Mutations in a minibinder designed against a DUF2911 domain-containing protein

The target was a DUF2911 domain-containing protein from Cytophagales, or possibly one domain of it. The site comprised a set of strands and their adjoining loops, and the binder was a helical miniprotein of 63 residues.

Target sequence: MKYFILLIFLASFTQIEAQTNGASYKMSSNTVDEMDIVIKYERLKLNGRDVWGTEIPYNMVWKPGITKPPVLTIDRAAEIGQTKLTAGSYSIFTIPGNRYWTVMITPESEVYDQEKVLTTLQVPVKSTPGKVEQMQFSINNYGYVIFAWDNIHWSFEIDPL

Starting binder sequence: DRRRKAQEQMDRAADLRRRFLEAGGLTEAEADVLPELLFSGDFENPELRAIVERVLGPDALDQ

Predicted starting complex, target first:
């Protein structure tokens, strides 16, 4: 009886933890000039919030997501922001701005370290009609990673070597 | 040229999104997936085409 009850609670607890610890992630992928590009990121919704310049301050480092930054994986060498990067996984951090964002590519890490930034890009902010409720990263057929959330979008190029 | 074509594709995605917002009639599930489908730029994607045809009409992607 006691061990059966314990097993039931462990199974229920494991199921609940899997449900709550099942991180809500999205993944986008594309192949450009035989290079596979994958971006994995946390789901993030507006939920009625006003995010730019308020919840997410301008001119401060922001990792897109809740706990972890997006992870960009390339299976071949590529140029990003005039820097050659080898095949591997990289983290994306940002500095939001009104007209431009700064995008920083680092070795894969959950924590931003400015001393480890591999390349930095300035990306122009474009308006998106309405509000994109769910934060999204996409990869188009020209090797652009596109961020869209709320009323803006921006992009940067991954150029296969 | 690649940069210009990528910008044109993103502009087309934004324009289609505007048209969807004006037309209305998206389900919650469709609204959640639509921005990714549009910005990925694969306008031959069957999921995207099905939504476009239902909401905007059968020739909407042809302008």
């Amino acid at each position: 009886m006691k061990y059966f009850i314990l097993l039931i609670f462990l199974a229920s607890f494991t199921q609940i933890e899997a449900q709550t610890n099942g991180a809500s992630y999205k993944m986008s992928s594309n192949t450009v000039d035989e290079m596979d590009i994958v971006i994995k990121y946390e789901r993030l919704k507006l939920n009625g919030r006003d995010v730019w310049g308020t919840e997410i301050p301008y001119n401060m480092v922001w990792k897109p997501g809740i706990t972890k930054p997006p992870v960009l994986t390339i299976d071949r060498a590529a140029e990003i922001g005039q820097t050659k990067l080898t095949a591997g996984s990289y983290s994306i951090f940002t500095i939001p701005g009104n007209r431009y964002w700064t995008v920083m590519i680092t070795p894969e890490s959950e924590v931003y370290d400015q001393e480890k930034v591999l390349t930095t890009l300035q990306v122009p902010v474009k308006s998106t009609p309405g509000k994109v409720e769910q934060m999204q990263f996409s990869i188009n057929n020209y090797g652009y990673v596109i961020f869209a959330w709320d009323n803006i979008h921006w992009s940067f190029e991954i150029d296969p070597l | 040229d690649r940069r210009r074509k990528a910008q044109e594709q993103m502009d087309r995605a934004a324009d289609l999104r505007r048209r969807f917002l004006e037309a209305g009639g998206l389900t919650e599930a469709e609204a959640d997936v639509l921005p990714e489908l549009l910005f990925s730029g694969d306008f031959e994607n069957p999921e995207l085409r099905a939504i476009v045809e239902r909401v905007l009409g059968p020739d909407a992607l042809d302008q």

All structures and outcomes here were predicted by computation, and none was measured in an assay. Each step made one mutation in the binder and was compared with the template, meaning the best design up to that point.

1. M10Q replaced a methionine in binder helix 1 that lay against target I146 and S155. When the variant was evaluated, the predicted verdict was strongly detrimental. The binder could no longer be placed on the target with confidence, so its new contacts were unknown. A polar amide was probably a poor partner for the nonpolar side chain of I146. The starting design remained the template.

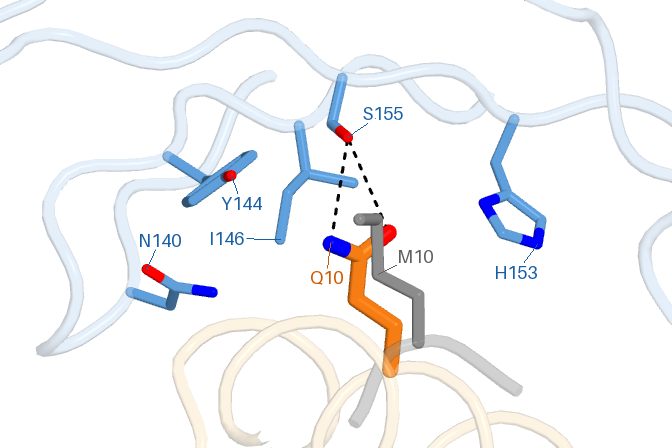
M10Q is shown with target N140, Y144, I146, H153 and S155, with the old side chain gray, the new one orange and target residues blue. These views use one predicted model apiece and draw its polar contacts as dashes; only those that persist from model to model count as bonds in the text.

2. R2S replaced a helix 1 arginine that formed salt bridges with target D33, E157 and D159 and rested on Y142. As a result, predicted affinity fell, and the mutation was dropped. Serine only grazed Y142, while binder Q9 lost its hydrogen bond to target N140 and binder M10 lost contact with target S155. The short, neutral side chain presumably could neither pair with the acidic cluster nor cover the tyrosine ring.

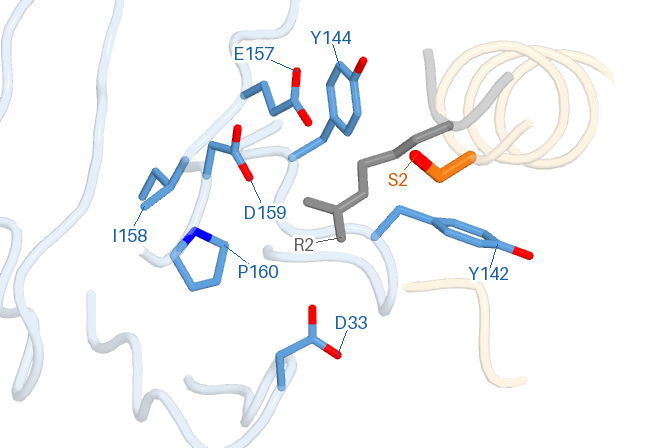
R2S is shown with target residues including D33, Y142, E157 and D159.

3. R17W changed a helix 1 arginine that hydrogen-bonded to the target backbone at P129 and K131 and touched V132. The variant was predicted to be a better binder and became the template. Tryptophan lay along target T128, P129, G130 and V132, although binder M10 lost its contact with target S155. Covering this loop with a broad ring apparently outweighed the lost hydrogen bonds.

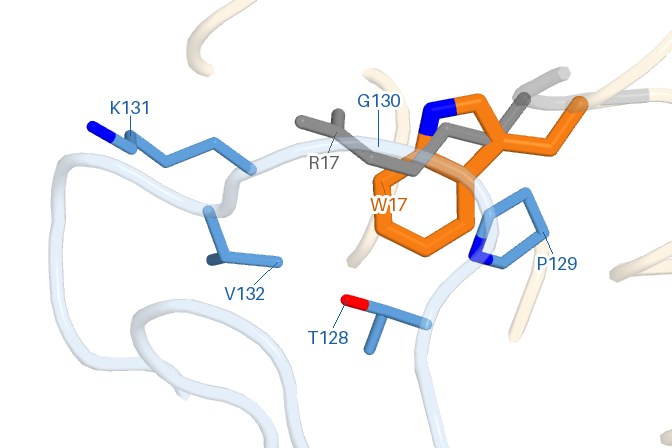
R17W is shown with target residues T128 through V132.

4. R3I removed a helix 1 arginine that formed a salt bridge with target E157. Against the template, it lost on predicted binding and was discarded. Isoleucine made only marginal contact with target Y144, and a hydrogen bond from binder Q7 to target K126 disappeared. The mutation seemed to give up a charge pair with little nonpolar contact in return.

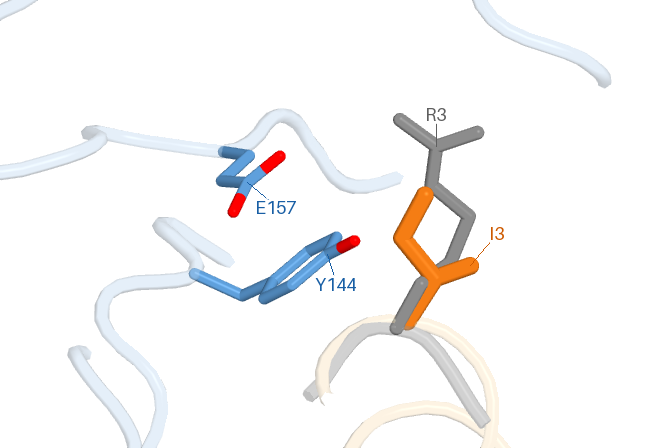
R3I is shown with target Y144 and E157.

5. A14L enlarged a helix 1 alanine that scarcely reached target P129. According to the prediction, it enhanced binding, and it joined R17W in the template. Leucine sat against P129, probably filling space that alanine had left open beside the nonpolar proline ring.

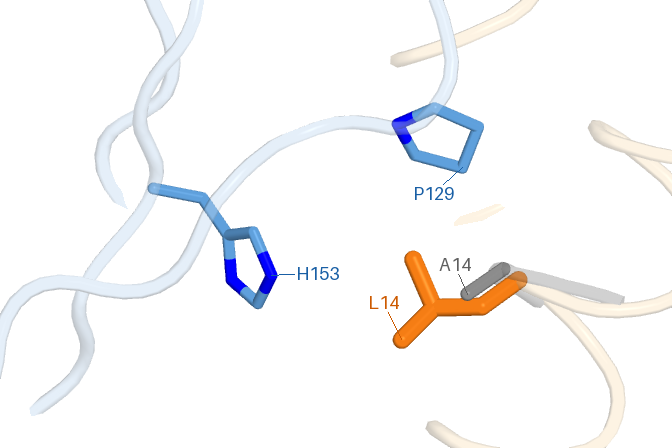
A14L is shown with target P129 and H153.

6. L14V shortened the same binder leucine, which rested on target P129. The computed verdict was that the change mattered little, so leucine stayed. Valine still reached P129. Binder M10 gained contact with target Y144, while binder P35 and F39 lost contact with target V132 and A148, respectively. Together with step 5, this suggested that either nonpolar side chain was large enough to engage the proline.

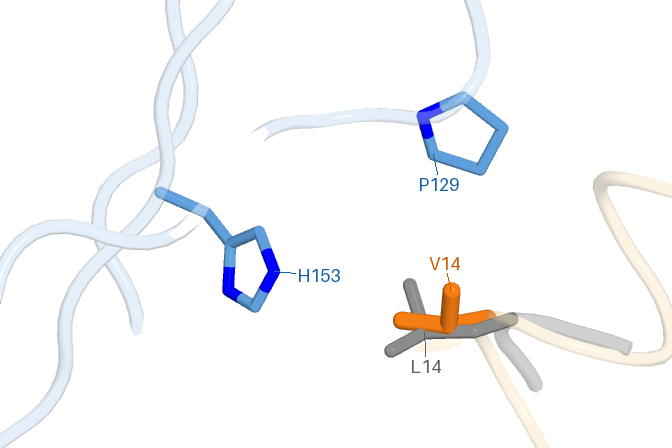
L14V is shown with target P129 and H153.

7. L21F replaced another helix 1 leucine that lay against target P129. Predicted affinity was essentially neither gained nor lost, and the template was unchanged. Phenylalanine touched both P129 and G130. In helix 2, binder D32 gained a hydrogen bond to target Q134 and binder P35 met target Q136, while binder F39 lost target A148. Leucine may already have supplied most of the useful contact here.

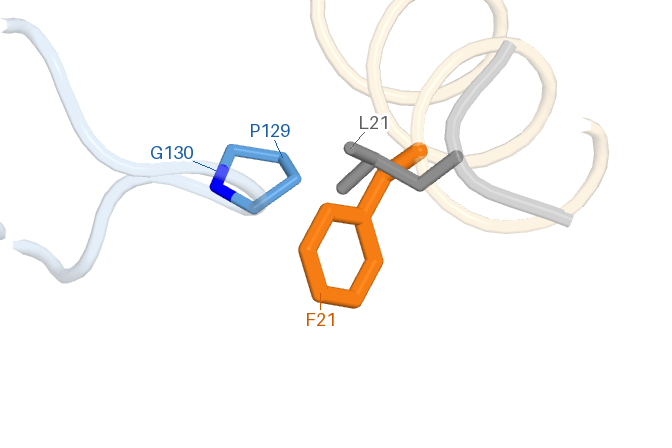
L21F is shown with target P129 and G130.

8. M10R put a charge in place of the binder methionine, which in this template contacted target I146 and H153. The variant was predicted to be a much worse binder and was rejected. Arginine only brushed target S155, and a new hydrogen bond from binder Q9 to target N140 did not compensate. As with glutamine, the likely cause was the loss of a nonpolar partner for I146.

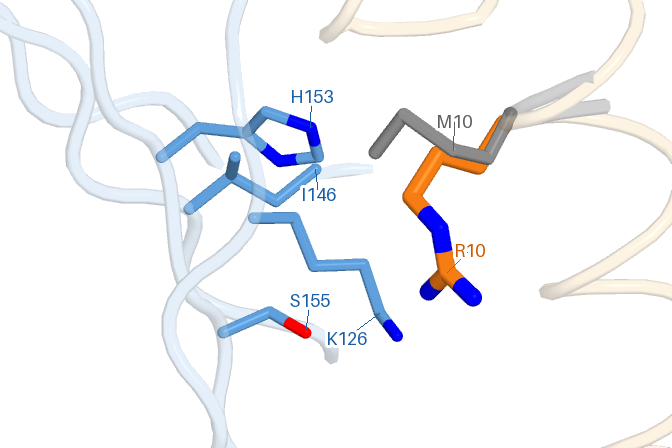
M10R is shown with target K126, I146, H153 and S155.

9. F20S replaced a helix 1 phenylalanine that had no consistent contact with the target. It beat the template on predicted binding and was carried forward with R17W and A14L. Serine made no lasting target contact either. Binder R3 gained close contact with target E157, while binder P35 and F39 lost theirs with target V132 and A148. These contacts did not explain the improvement.

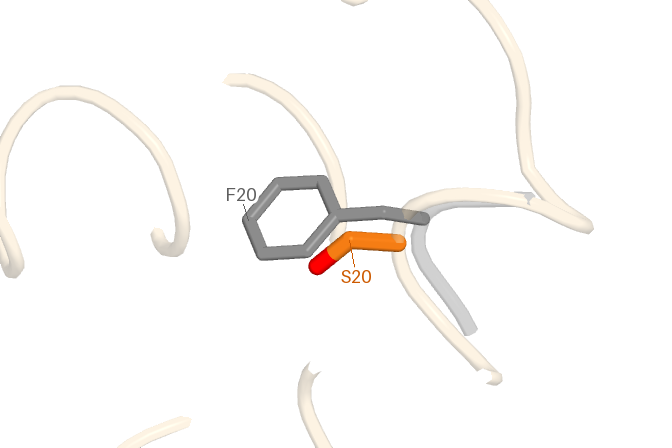
F20S is shown, with no target residue close enough to be drawn.

10. E47Q neutralized a helix 3 glutamate that did not stably engage the target. The prediction indicated no appreciable effect on binding, and the mutation was not retained. Glutamine also stayed out of the interface, which was probably why the charge mattered little.

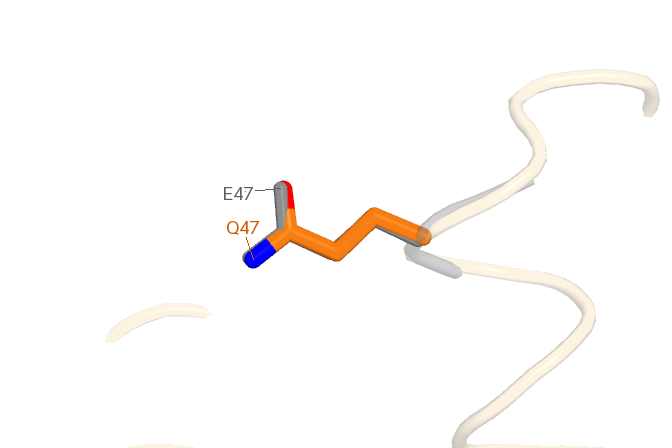
E47Q is shown without target residues, as none lay near enough to draw.

11. S40M lengthened a helix 2 serine that lightly touched target N30, I139, N140 and N141. On evaluation, the change was predicted to be inconsequential, and serine was kept. Methionine only skimmed target S29, I139, N140 and N141, and binder F39 gained contact with target H153. The longer side chain apparently found no pocket to fill.

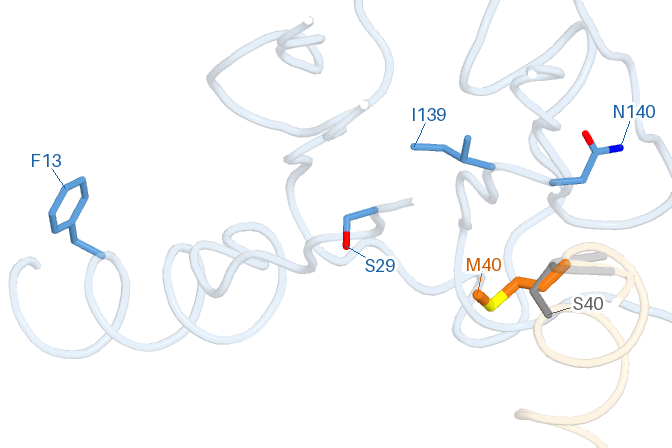
S40M is shown with target F13, S29, I139 and N140.

12. M10V substituted a smaller, branched residue for the binder methionine resting on target I146. Modelled affinity stayed about level, and methionine remained in the template. Valine contacted both Y144 and I146. Binder R2 and R3 gained contacts with target P160 and Y144, respectively, and a backbone hydrogen bond linked binder A6 to target N140, while binder Q9 lost its bond to target N141. Set beside steps 1 and 8, this implied that nonpolar character mattered more than length at position 10.

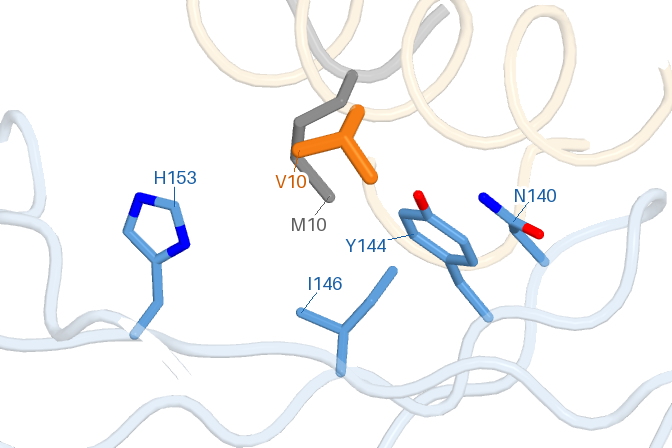
M10V is shown with target N140, Y144, I146 and H153.

13. R18K exchanged a helix 1 arginine that leaned on target P129. It was predicted to be a neutral change and was not adopted. Lysine kept the contact, probably because either side chain could lay its aliphatic stem against the proline.

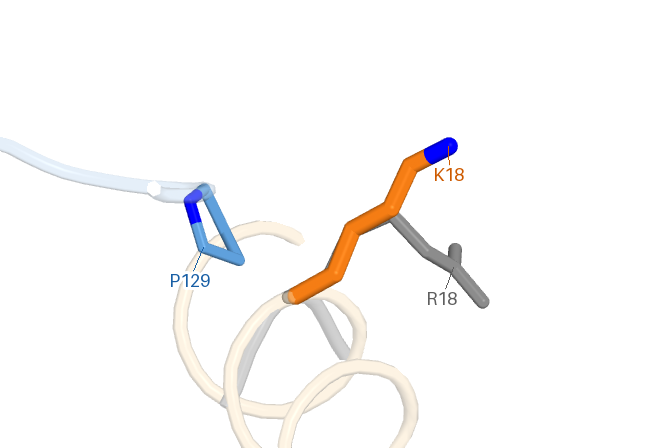
R18K is shown with target P129.

14. W17V replaced the binder tryptophan that covered target T128, P129, G130 and V132. Against the template, it lost heavily on predicted binding, so tryptophan stayed. Valine hardly reached T128, and binder L14 and L21 both lost contact with target P129. A new salt bridge from binder E28 to target K45 and a hydrogen bond from binder E36 to target S28 did not offset this. Valine seemed too short to span a loop that both arginine and tryptophan had reached, and the neighbouring leucines may have depended on that support.

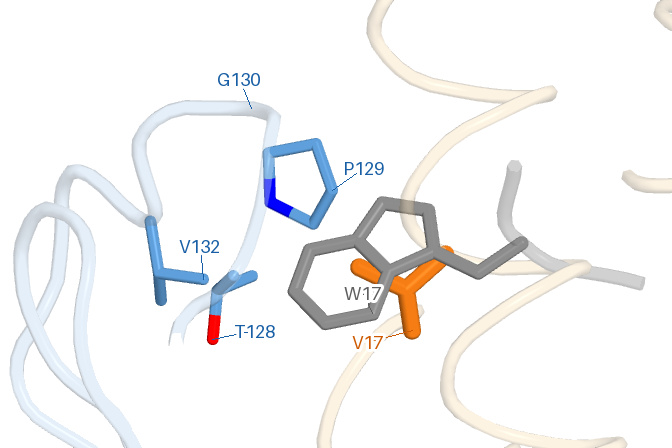
W17V is shown with target T128, P129, G130 and V132.

15. R2Y replaced the binder arginine whose only steady target contact in this template was Y142. According to the prediction, binding was about unchanged, and arginine was kept. Tyrosine lay against target Y142 and E157 and hydrogen-bonded to the latter. Given the result with serine in step 2, position 2 appeared to need a large side chain with a polar end, though not necessarily a charge.

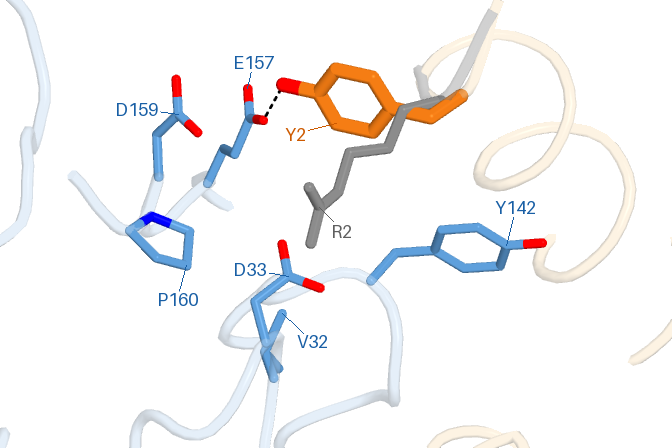
R2Y is shown with target residues including D33, Y142, E157 and D159.

16. Q7M changed a helix 1 glutamine that had no persistent target contact in this template. The computed verdict was neutral, and the mutation was not kept. Methionine formed no persistent contact either, so its nonpolar surface presumably went unused.

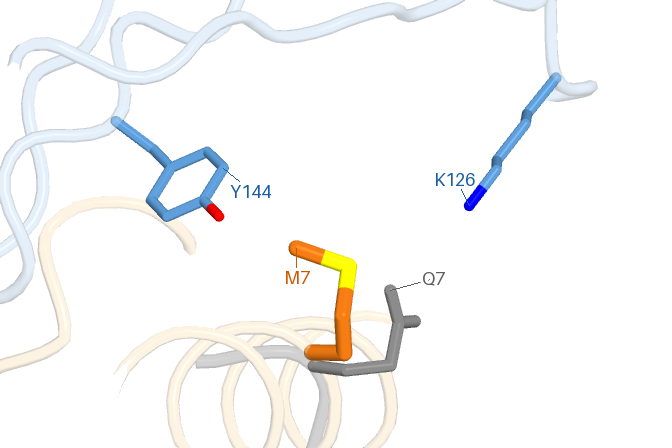
Q7M is shown with target K126 and Y144.

The best design was the template established in step 9, carrying A14L, R17W and F20S. It was predicted to bind far better than the starting design, and its interface was modelled with confidence.

Final binder sequence: DRRRKAQEQMDRALDLWRRSLEAGGLTEAEADVLPELLFSGDFENPELRAIVERVLGPDALDQ

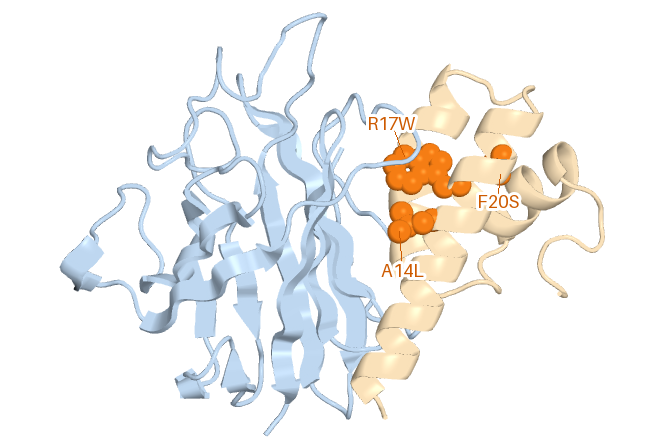
The final complex is shown with the target pale blue, the binder pale orange and the side chains that differ from the start as orange spheres.

The predictions favored a binder whose first helix engaged both the target loop around P129 and the strand surface around I146. At the loop, they favored tryptophan at binder position 17 and leucine or valine at 14, and accepted arginine or lysine at 18 and leucine or phenylalanine at 21. Against target I146, they favored nonpolar methionine or valine at binder position 10. Near target Y142 and E157, they favored arginine or tyrosine at binder position 2 and arginine at 3. Serine was preferred to phenylalanine at binder position 20, for no evident structural reason. In the final interface, binder K5, A6 and Q9 also lay against target Y142, binder E36 paired with target K26, and binder F39 touched target I146, but these positions were never varied. The predictions most strongly disfavored a polar or charged residue at binder position 10 and a small one at 17, followed by serine at 2 and isoleucine at 3.